Mutating a helical minibinder against a Planctomycetota regulator

The starting design is a 69-residue minibinder that lays two helices across a mostly helical face of its target, a putative DNA-binding transcriptional regulator from Planctomycetota. All structures and binding outcomes here are computed rather than measured.

Target sequence: MPPSDGTASDGTASDGTASDGTADARTRLLMAAGAVFASRGFNRATVREICGEANVNIASVGYYFGDKLGLYREVIETVRRSREHAFPVPEHSGDEPRYDLFRLVNTLLSRILAKDDGGWETELFLREMQNPTSVFRELVNEFFRPLFDRIRNAVEAIIGQPVPQHVIDQLALSAVGQCLYYRVSSGVVHLLIPADQREQHYDVSSLSHHITAVILASADQAALLKHKRKLTELIESHATSIHDKP

Starting binder sequence: MTPSEEQYEEDREYLRLLRRLLRVSRAMERKLARTGAPRLAQRRAANFRRWAERNYAIFLARHPEFLGQ

Structure prediction before any mutation:
Amino acid sequence: MPPSDGTASDGTASDGTASDGTADARTRLLMAAGAVFASRGFNRATVREICGEANVNIASVGYYFGDKLGLYREVIETVRRSREHAFPVPEHSGDEPRYDLFRLVNTLLSRILAKDDGGWETELFLREMQNPTSVFRELVNEFFRPLFDRIRNAVEAIIGQPVPQHVIDQLALSAVGQCLYYRVSSGVVHLLIPADQREQHYDVSSLSHHITAVILASADQAALLKHKRKLTELIESHATSIHDKP
Amino acid sequence: MTPSEEQYEEDREYLRLLRRLLRVSRAMERKLARTGAPRLAQRRAANFRRWAERNYAIFLARHPEFLGQ
């Protein structure tokens, strides 16, 4: 595993010339690709446009990254690492899973709503989620799963008793879904909710508190099961009434 | 190598990447401005430079062990 200081990583060393070395060409490609993939999407982005913006030979993508997909993978990896360093998965509290859940939800929401002047980082992730490439599995397993597993474990600890796995998973996914809603459907929120309310109650901290509280309330198994039984009875009574109608 | 040593080396490698991205993004933005590149290209370069600067600052704030390196 070679050191990655941007020189000599591919057997051709940048010797420190003032303007551009081989290592600088690889870095220029990575930078240009991020911008182009964000604006065009993977399918519409072309190697020619990327190389033109990076001011490198069109063969450089093959040389440094194998192909367009390899270059895209490196762009996604770079953004993933930046979000992980900006909003790392919090350490365990050790004994307070409700606090752990709040911090994990806050981390997820922060990663999703992070300020992104120019929008390119967010657009890149949104495009990947809406129209997955072959990189999607890697992104889920390396970026999302560690945080999701921590959320799942906190939910399990909060429930505090044996339950079917889908109960835990569905509550954890409910937390995730609420977080995603505020990014994916921000335009809808903007239209439905007045600006003064958004300013007062829709910041990351306020939303994290709300989302966590919803999950905490839903983790009460006695209350949850009671509501589910009542709902099942209502649905069956209404369906039976419809079917029994003369 | 211990998990702590592995994490330190991974963080150090990432710092080196951020430094390259910062250096290259600043140089590219200056070149595009100097050569009168299209406004879209200049805007993209500025966005990336700001991204690199922000992430470099965030990394150092979270990892003071690297401030003298």

On the binder's first helix, V24, S25 and M28 cover the patch around target T27, R28 and M31, while E13 and R23 form salt bridges with target R81 and D24. On the second helix, R44 pairs with target E53, F48 and W51 lie against target W120, and I58, F59 and R62 meet the target stretch from H85 to P88. This design serves as the current lead until a mutant outranks it.

The mutation L21F, in the first helix, raises computed binding. The leucine only grazes target T27, L30 and T78, whereas the phenylalanine rests against T27 and T78, probably because its ring fills space the leucine leaves open. Binder R20 also picks up target A23, and binder Y14 loses a hydrogen bond to the backbone of target S82. This mutant becomes the current lead.

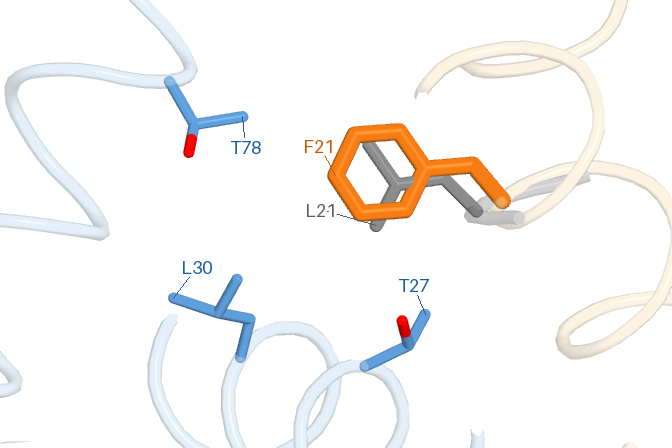
Binder L21F, with the old side chain in gray, the new one in orange and target T27, L30 and T78 in blue. These views use one predicted model apiece and draw its polar contacts as dashes; some don't hold up in repeat predictions, and the text doesn't count them.

R44Y, in the second helix, brings a large predicted loss. Like the arginine, the tyrosine touches target A35 and hydrogen-bonds to target S39, but it cannot form the salt bridge with target E53. The missing positive charge is the likely cause, and the current lead keeps R44.

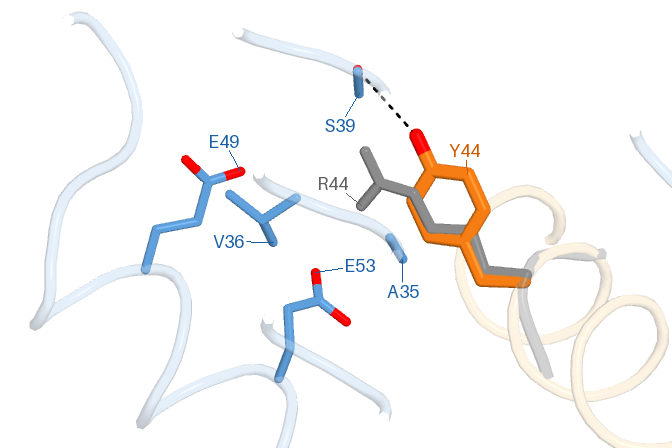
Binder R44Y beside target A35, S39 and E53.

With V24E, computed binding goes down. The valine sits against target D24, T27 and R28. Glutamate keeps those neighbors and adds target M31, but places its negative charge close to that of D24. Repulsion and the cost of partly burying a charge plausibly outweigh the added contact, and the valine stays.

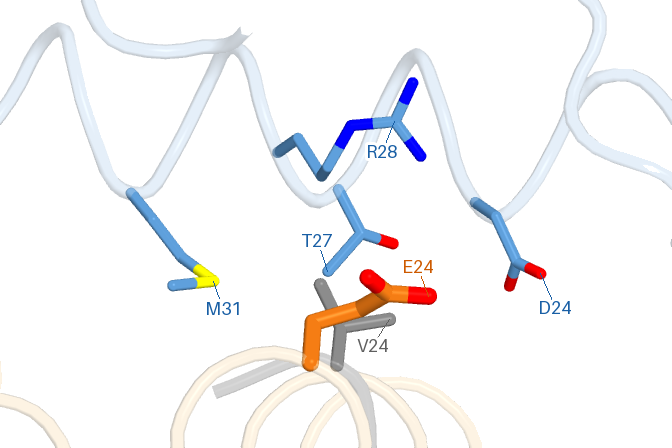
Binder V24E among target D24, T27, R28 and M31.

R20W is predicted to be very harmful and is set aside. The arginine lies along target A23 and T27 from the first helix. The tryptophan cannot be placed reliably in the modelled complex, so there are no trustworthy new contacts to explain the result.

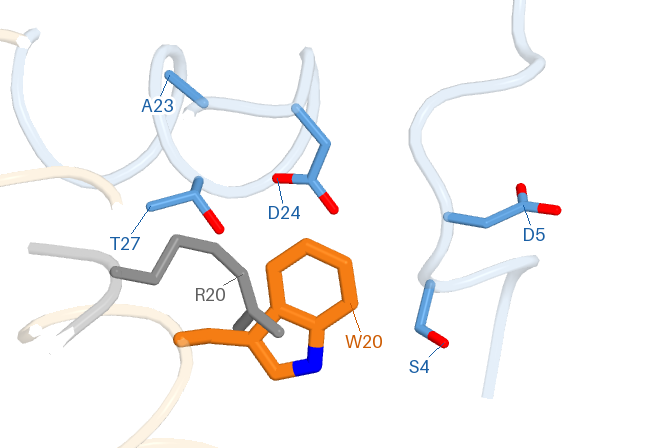
Binder R20W near target A23, D24 and T27.

L17F gives a predicted gain. One turn from binder F21, the leucine merely brushes target R81, while the phenylalanine settles against target L30 and T78. Binder F21 trades target T78 for M31, binder V24 also reaches M31, and binder F48 adds target A35. The two neighboring rings seem to share out this largely nonpolar surface and cover it more fully. L17F joins L21F in the current lead.

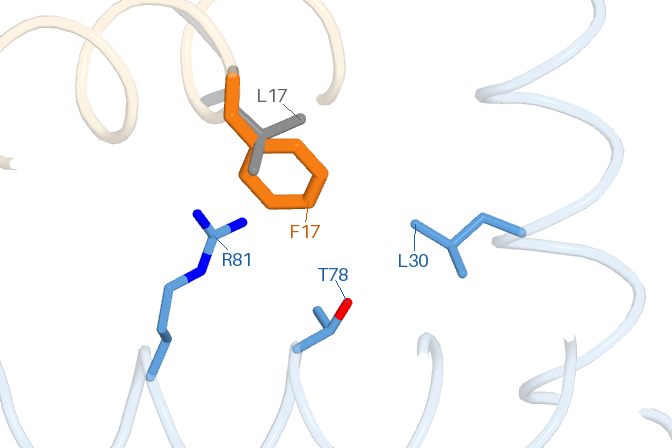
Binder L17F with target L30, T78 and R81.

Computed binding goes up with D11N+A41R. In the second helix, A41 has no lasting contact, whereas the arginine lies against target E53, forms a salt bridge with it and hydrogen-bonds to its backbone. Position 11, in the first helix, only skims target H85 either way. The arginine offers the more visible explanation, but removing the aspartate's charge could also matter, and neither mutation is tested alone. Both are carried forward.

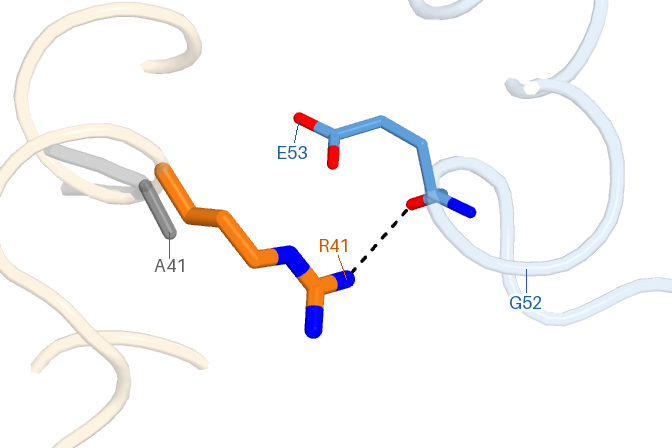
Binder A41R beside target G52 and E53.

N11S+R41N leaves computed binding about the same. Serine 11 still only skims target H85, and asparagine 41 gives up nearly all of the arginine's hold on target E53. The binder shifts, however, so that its E10 engages target R81 and H85 and its R44 presses against E53. These contacts may compensate, which suggests that the R41 salt bridge is not indispensable. The current lead retains N11 and R41.

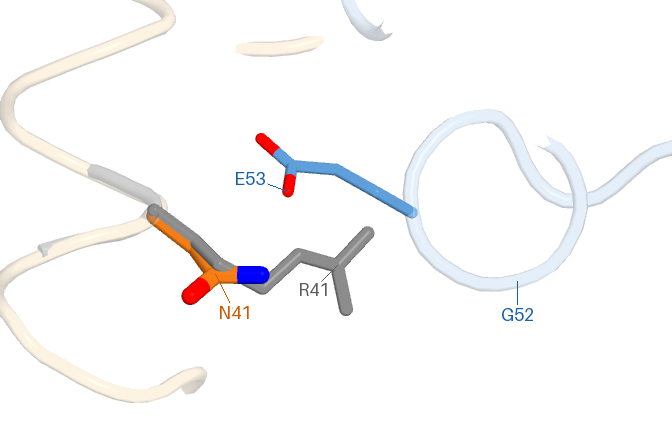
Binder R41N beside target G52 and E53.

For W51M+I58L, both in the second helix, the predicted loss is large. The tryptophan spans target T78, S82, D117 and W120 and donates a hydrogen bond to target E121. Methionine reaches only W120 and E121, without that bond, and leucine 58 loses the isoleucine's contact with target A86. Removing the broad indole ring is a plausible cause, though the two effects cannot be separated. Neither mutation is kept.

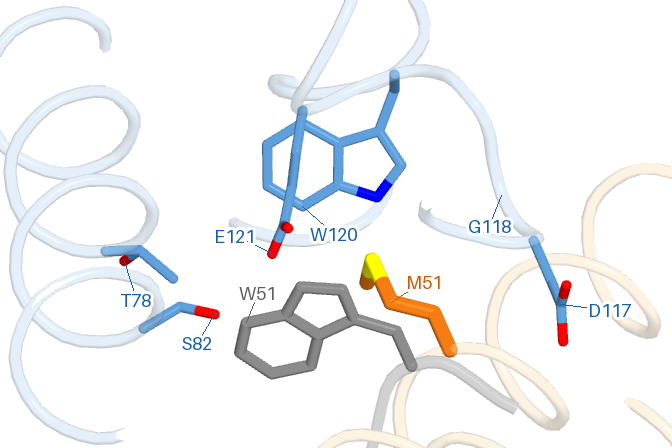
Binder W51M among target T78, S82, D117, W120 and E121.

F21K+W51Y sends computed binding sharply down. Lysine 21 still touches target T27 and M31, but brings a charge to where a nonpolar ring was. Tyrosine 51 leaves the tryptophan's partners for target D116 and G118. The binder also shifts, and its V24 and S25 lose target M31. Either mutation could be responsible, and the current lead stands.

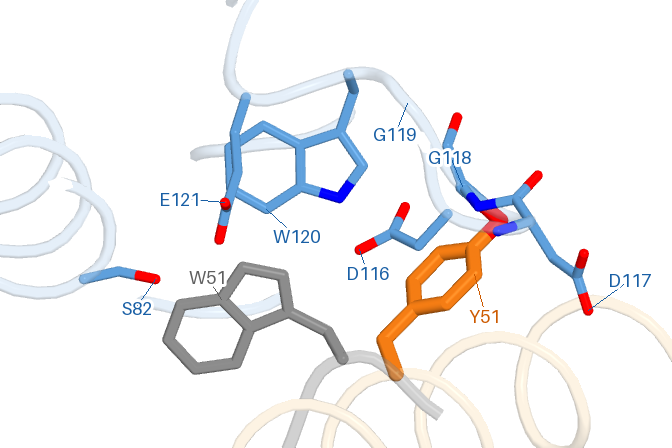
Binder W51Y with target D116, G118, W120 and E121.

The first-helix pair F17Y+R30L is predicted to be harmful. Tyrosine 17 no longer sits on target L30 and T78 and makes only glancing contact with target R81, perhaps because its hydroxyl is poorly accommodated where the phenylalanine fits. Binder position 30 has no persistent target contact before or after. The pair is dropped.

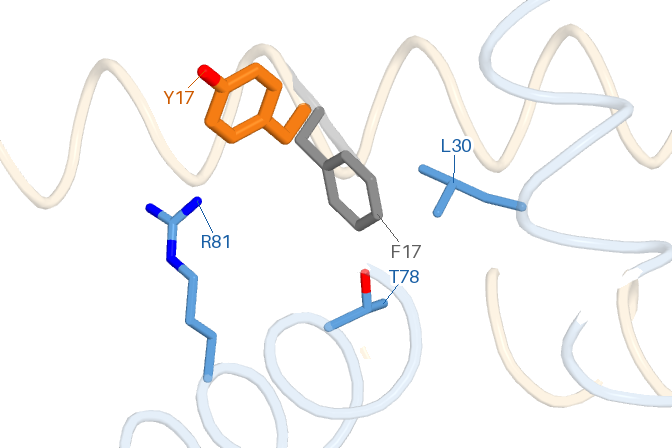
Binder F17Y with target L30, T78 and R81.

R30I on its own is predicted to be harmless, though it offers no clear gain and is not adopted. Neither arginine nor isoleucine holds a contact with the target. This tolerance hints that the tyrosine caused the previous mutant's predicted loss, with the caveat that isoleucine and leucine need not behave alike.

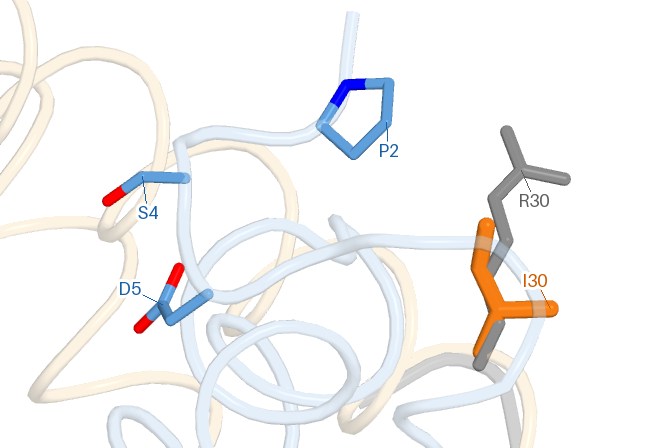
Binder R30I with target P2, S4 and D5.

R62K, toward the end of the second helix, makes little difference to computed binding. The arginine rests on target P88, while the lysine lies against target A86 and hydrogen-bonds to its backbone. One long, positive side chain apparently serves as well as another at this edge, and R62 remains.

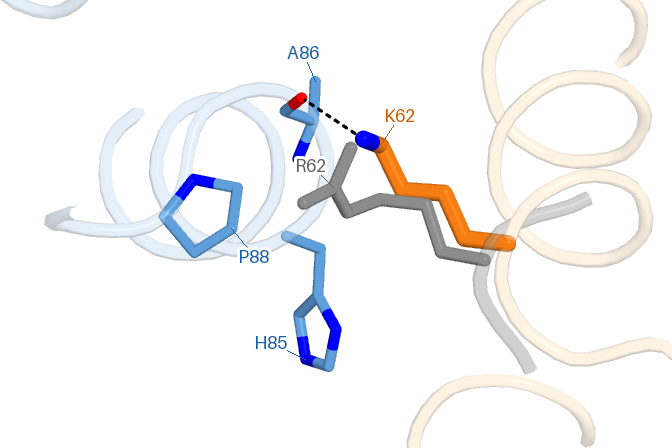
Binder R62K near target H85, A86 and P88.

V24A+A27R produces a predicted loss. Alanine 24 keeps target T27 and M31 but no longer reaches target D24 or R28, and binder M28 loses R28 too. One turn along, arginine 27 makes a salt bridge with target D24 where the alanine had no regular partner. The new charge pair may be too little to repay the thinner packing, although the arginine could carry its own cost. The current lead is unchanged.

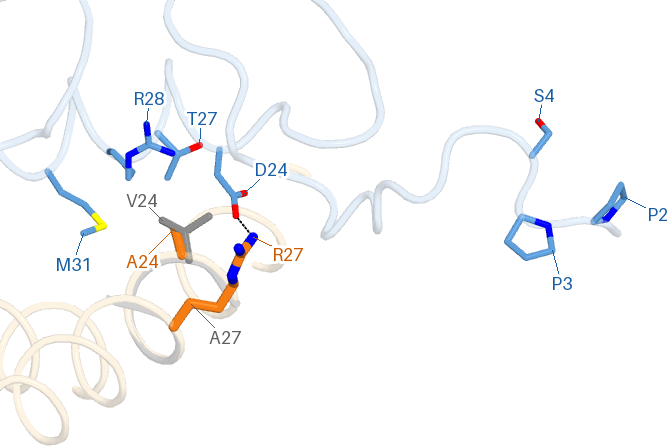
Binder V24A+A27R with target D24, T27, R28 and M31.

Computed binding goes down steeply with S25F. Both side chains touch target M31, but with phenylalanine the binder moves: its V24 comes off M31, its R41 stops packing against target E53, and its R44 loses the hydrogen bond to target S39. The ring probably lacks room and displaces both helices, so the serine is retained.

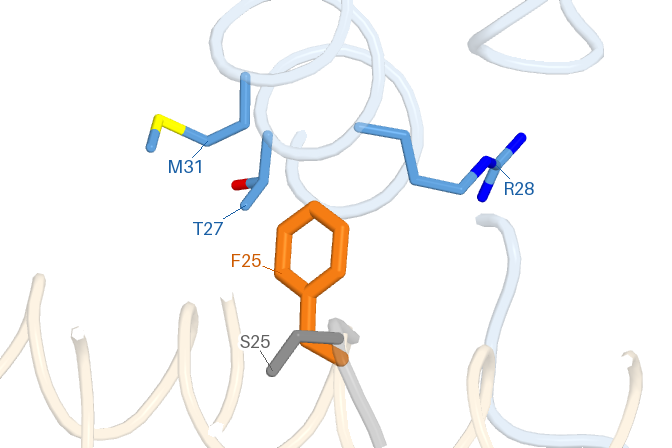
Binder S25F beside target T27, R28 and M31.

M28W+N47K, with a mutation in each helix, is predicted to be harmful. The methionine contacts target R28, and the tryptophan extends this to target M31, A54 and N55, while binder V24 loses M31. Position 47 moves from target D117 to G118 in the same loop. The contacts give no clear reason for the result, but they show that touching more residues need not help. Both mutations are left out.

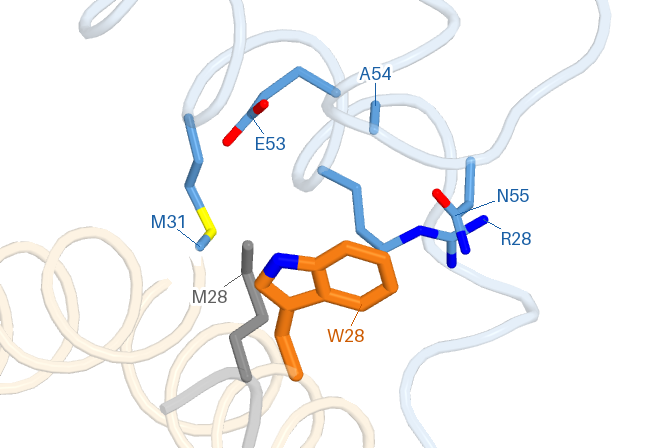
Binder M28W among target R28, M31, A54 and N55.

F48V lowers computed binding. From the second helix, the phenylalanine bridges target M31, A35 and W120. Valine keeps M31 and W120 but falls short of A35. It likely fills this hydrophobic site less well, and its branched side chain is also less suited to a helix. F48 stays.

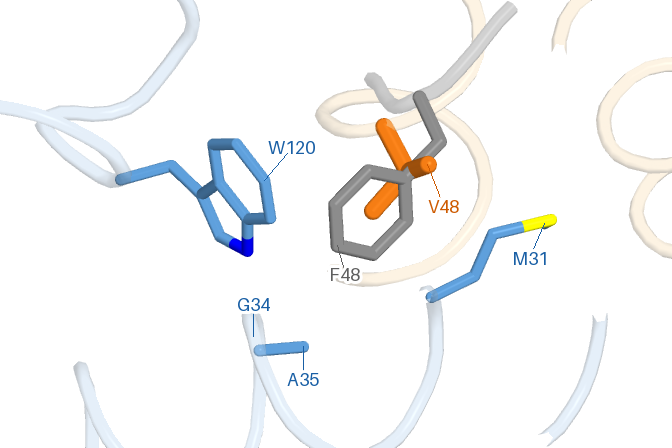
Binder F48V with target M31, A35 and W120.

The best design of the series is therefore D11N+L17F+L21F+A41R. It shows a large predicted gain over the start, and its interface is modelled with confidence.

Best binder sequence: MTPSEEQYEENREYLRFLRRFLRVSRAMERKLARTGAPRLRQRRAANFRRWAERNYAIFLARHPEFLGQ

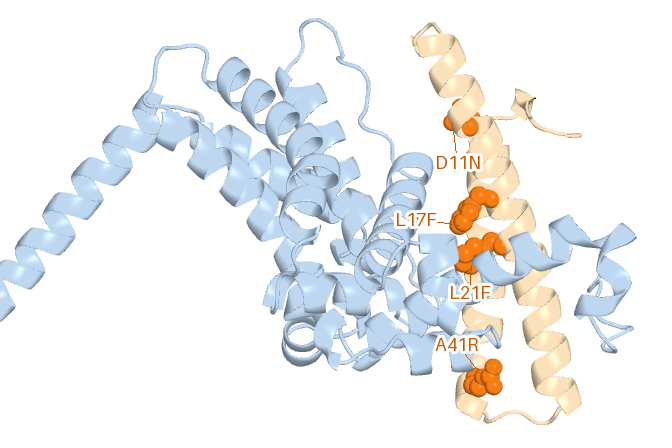
The whole complex, with the target in pale blue, the binder in pale orange and the side chains of binder N11, F17, F21 and R41 as orange spheres.

Against this target, the predictions favor an aromatic core drawn from both binder helices: F17 on target L30 and T78, F21 on target T27 and M31, and F48 across target M31, A35 and W120. They also favor W51 with its hydrogen bond to target E121, although it is replaced only in double mutants. Beside these rings, they prefer a compact nonpolar side chain such as valine at binder position 24 and a small one at 25.

Around the core, the predictions favor positive charge facing target E53, clearly at binder position 44 and less certainly at 41, while binder positions 30 and 62 tolerate the single mutations tried. They argue against an acidic residue next to target D24, bulky rings at binder positions 20 and 25, a smaller side chain at 48 and, more tentatively, polar groups at 17 and 21.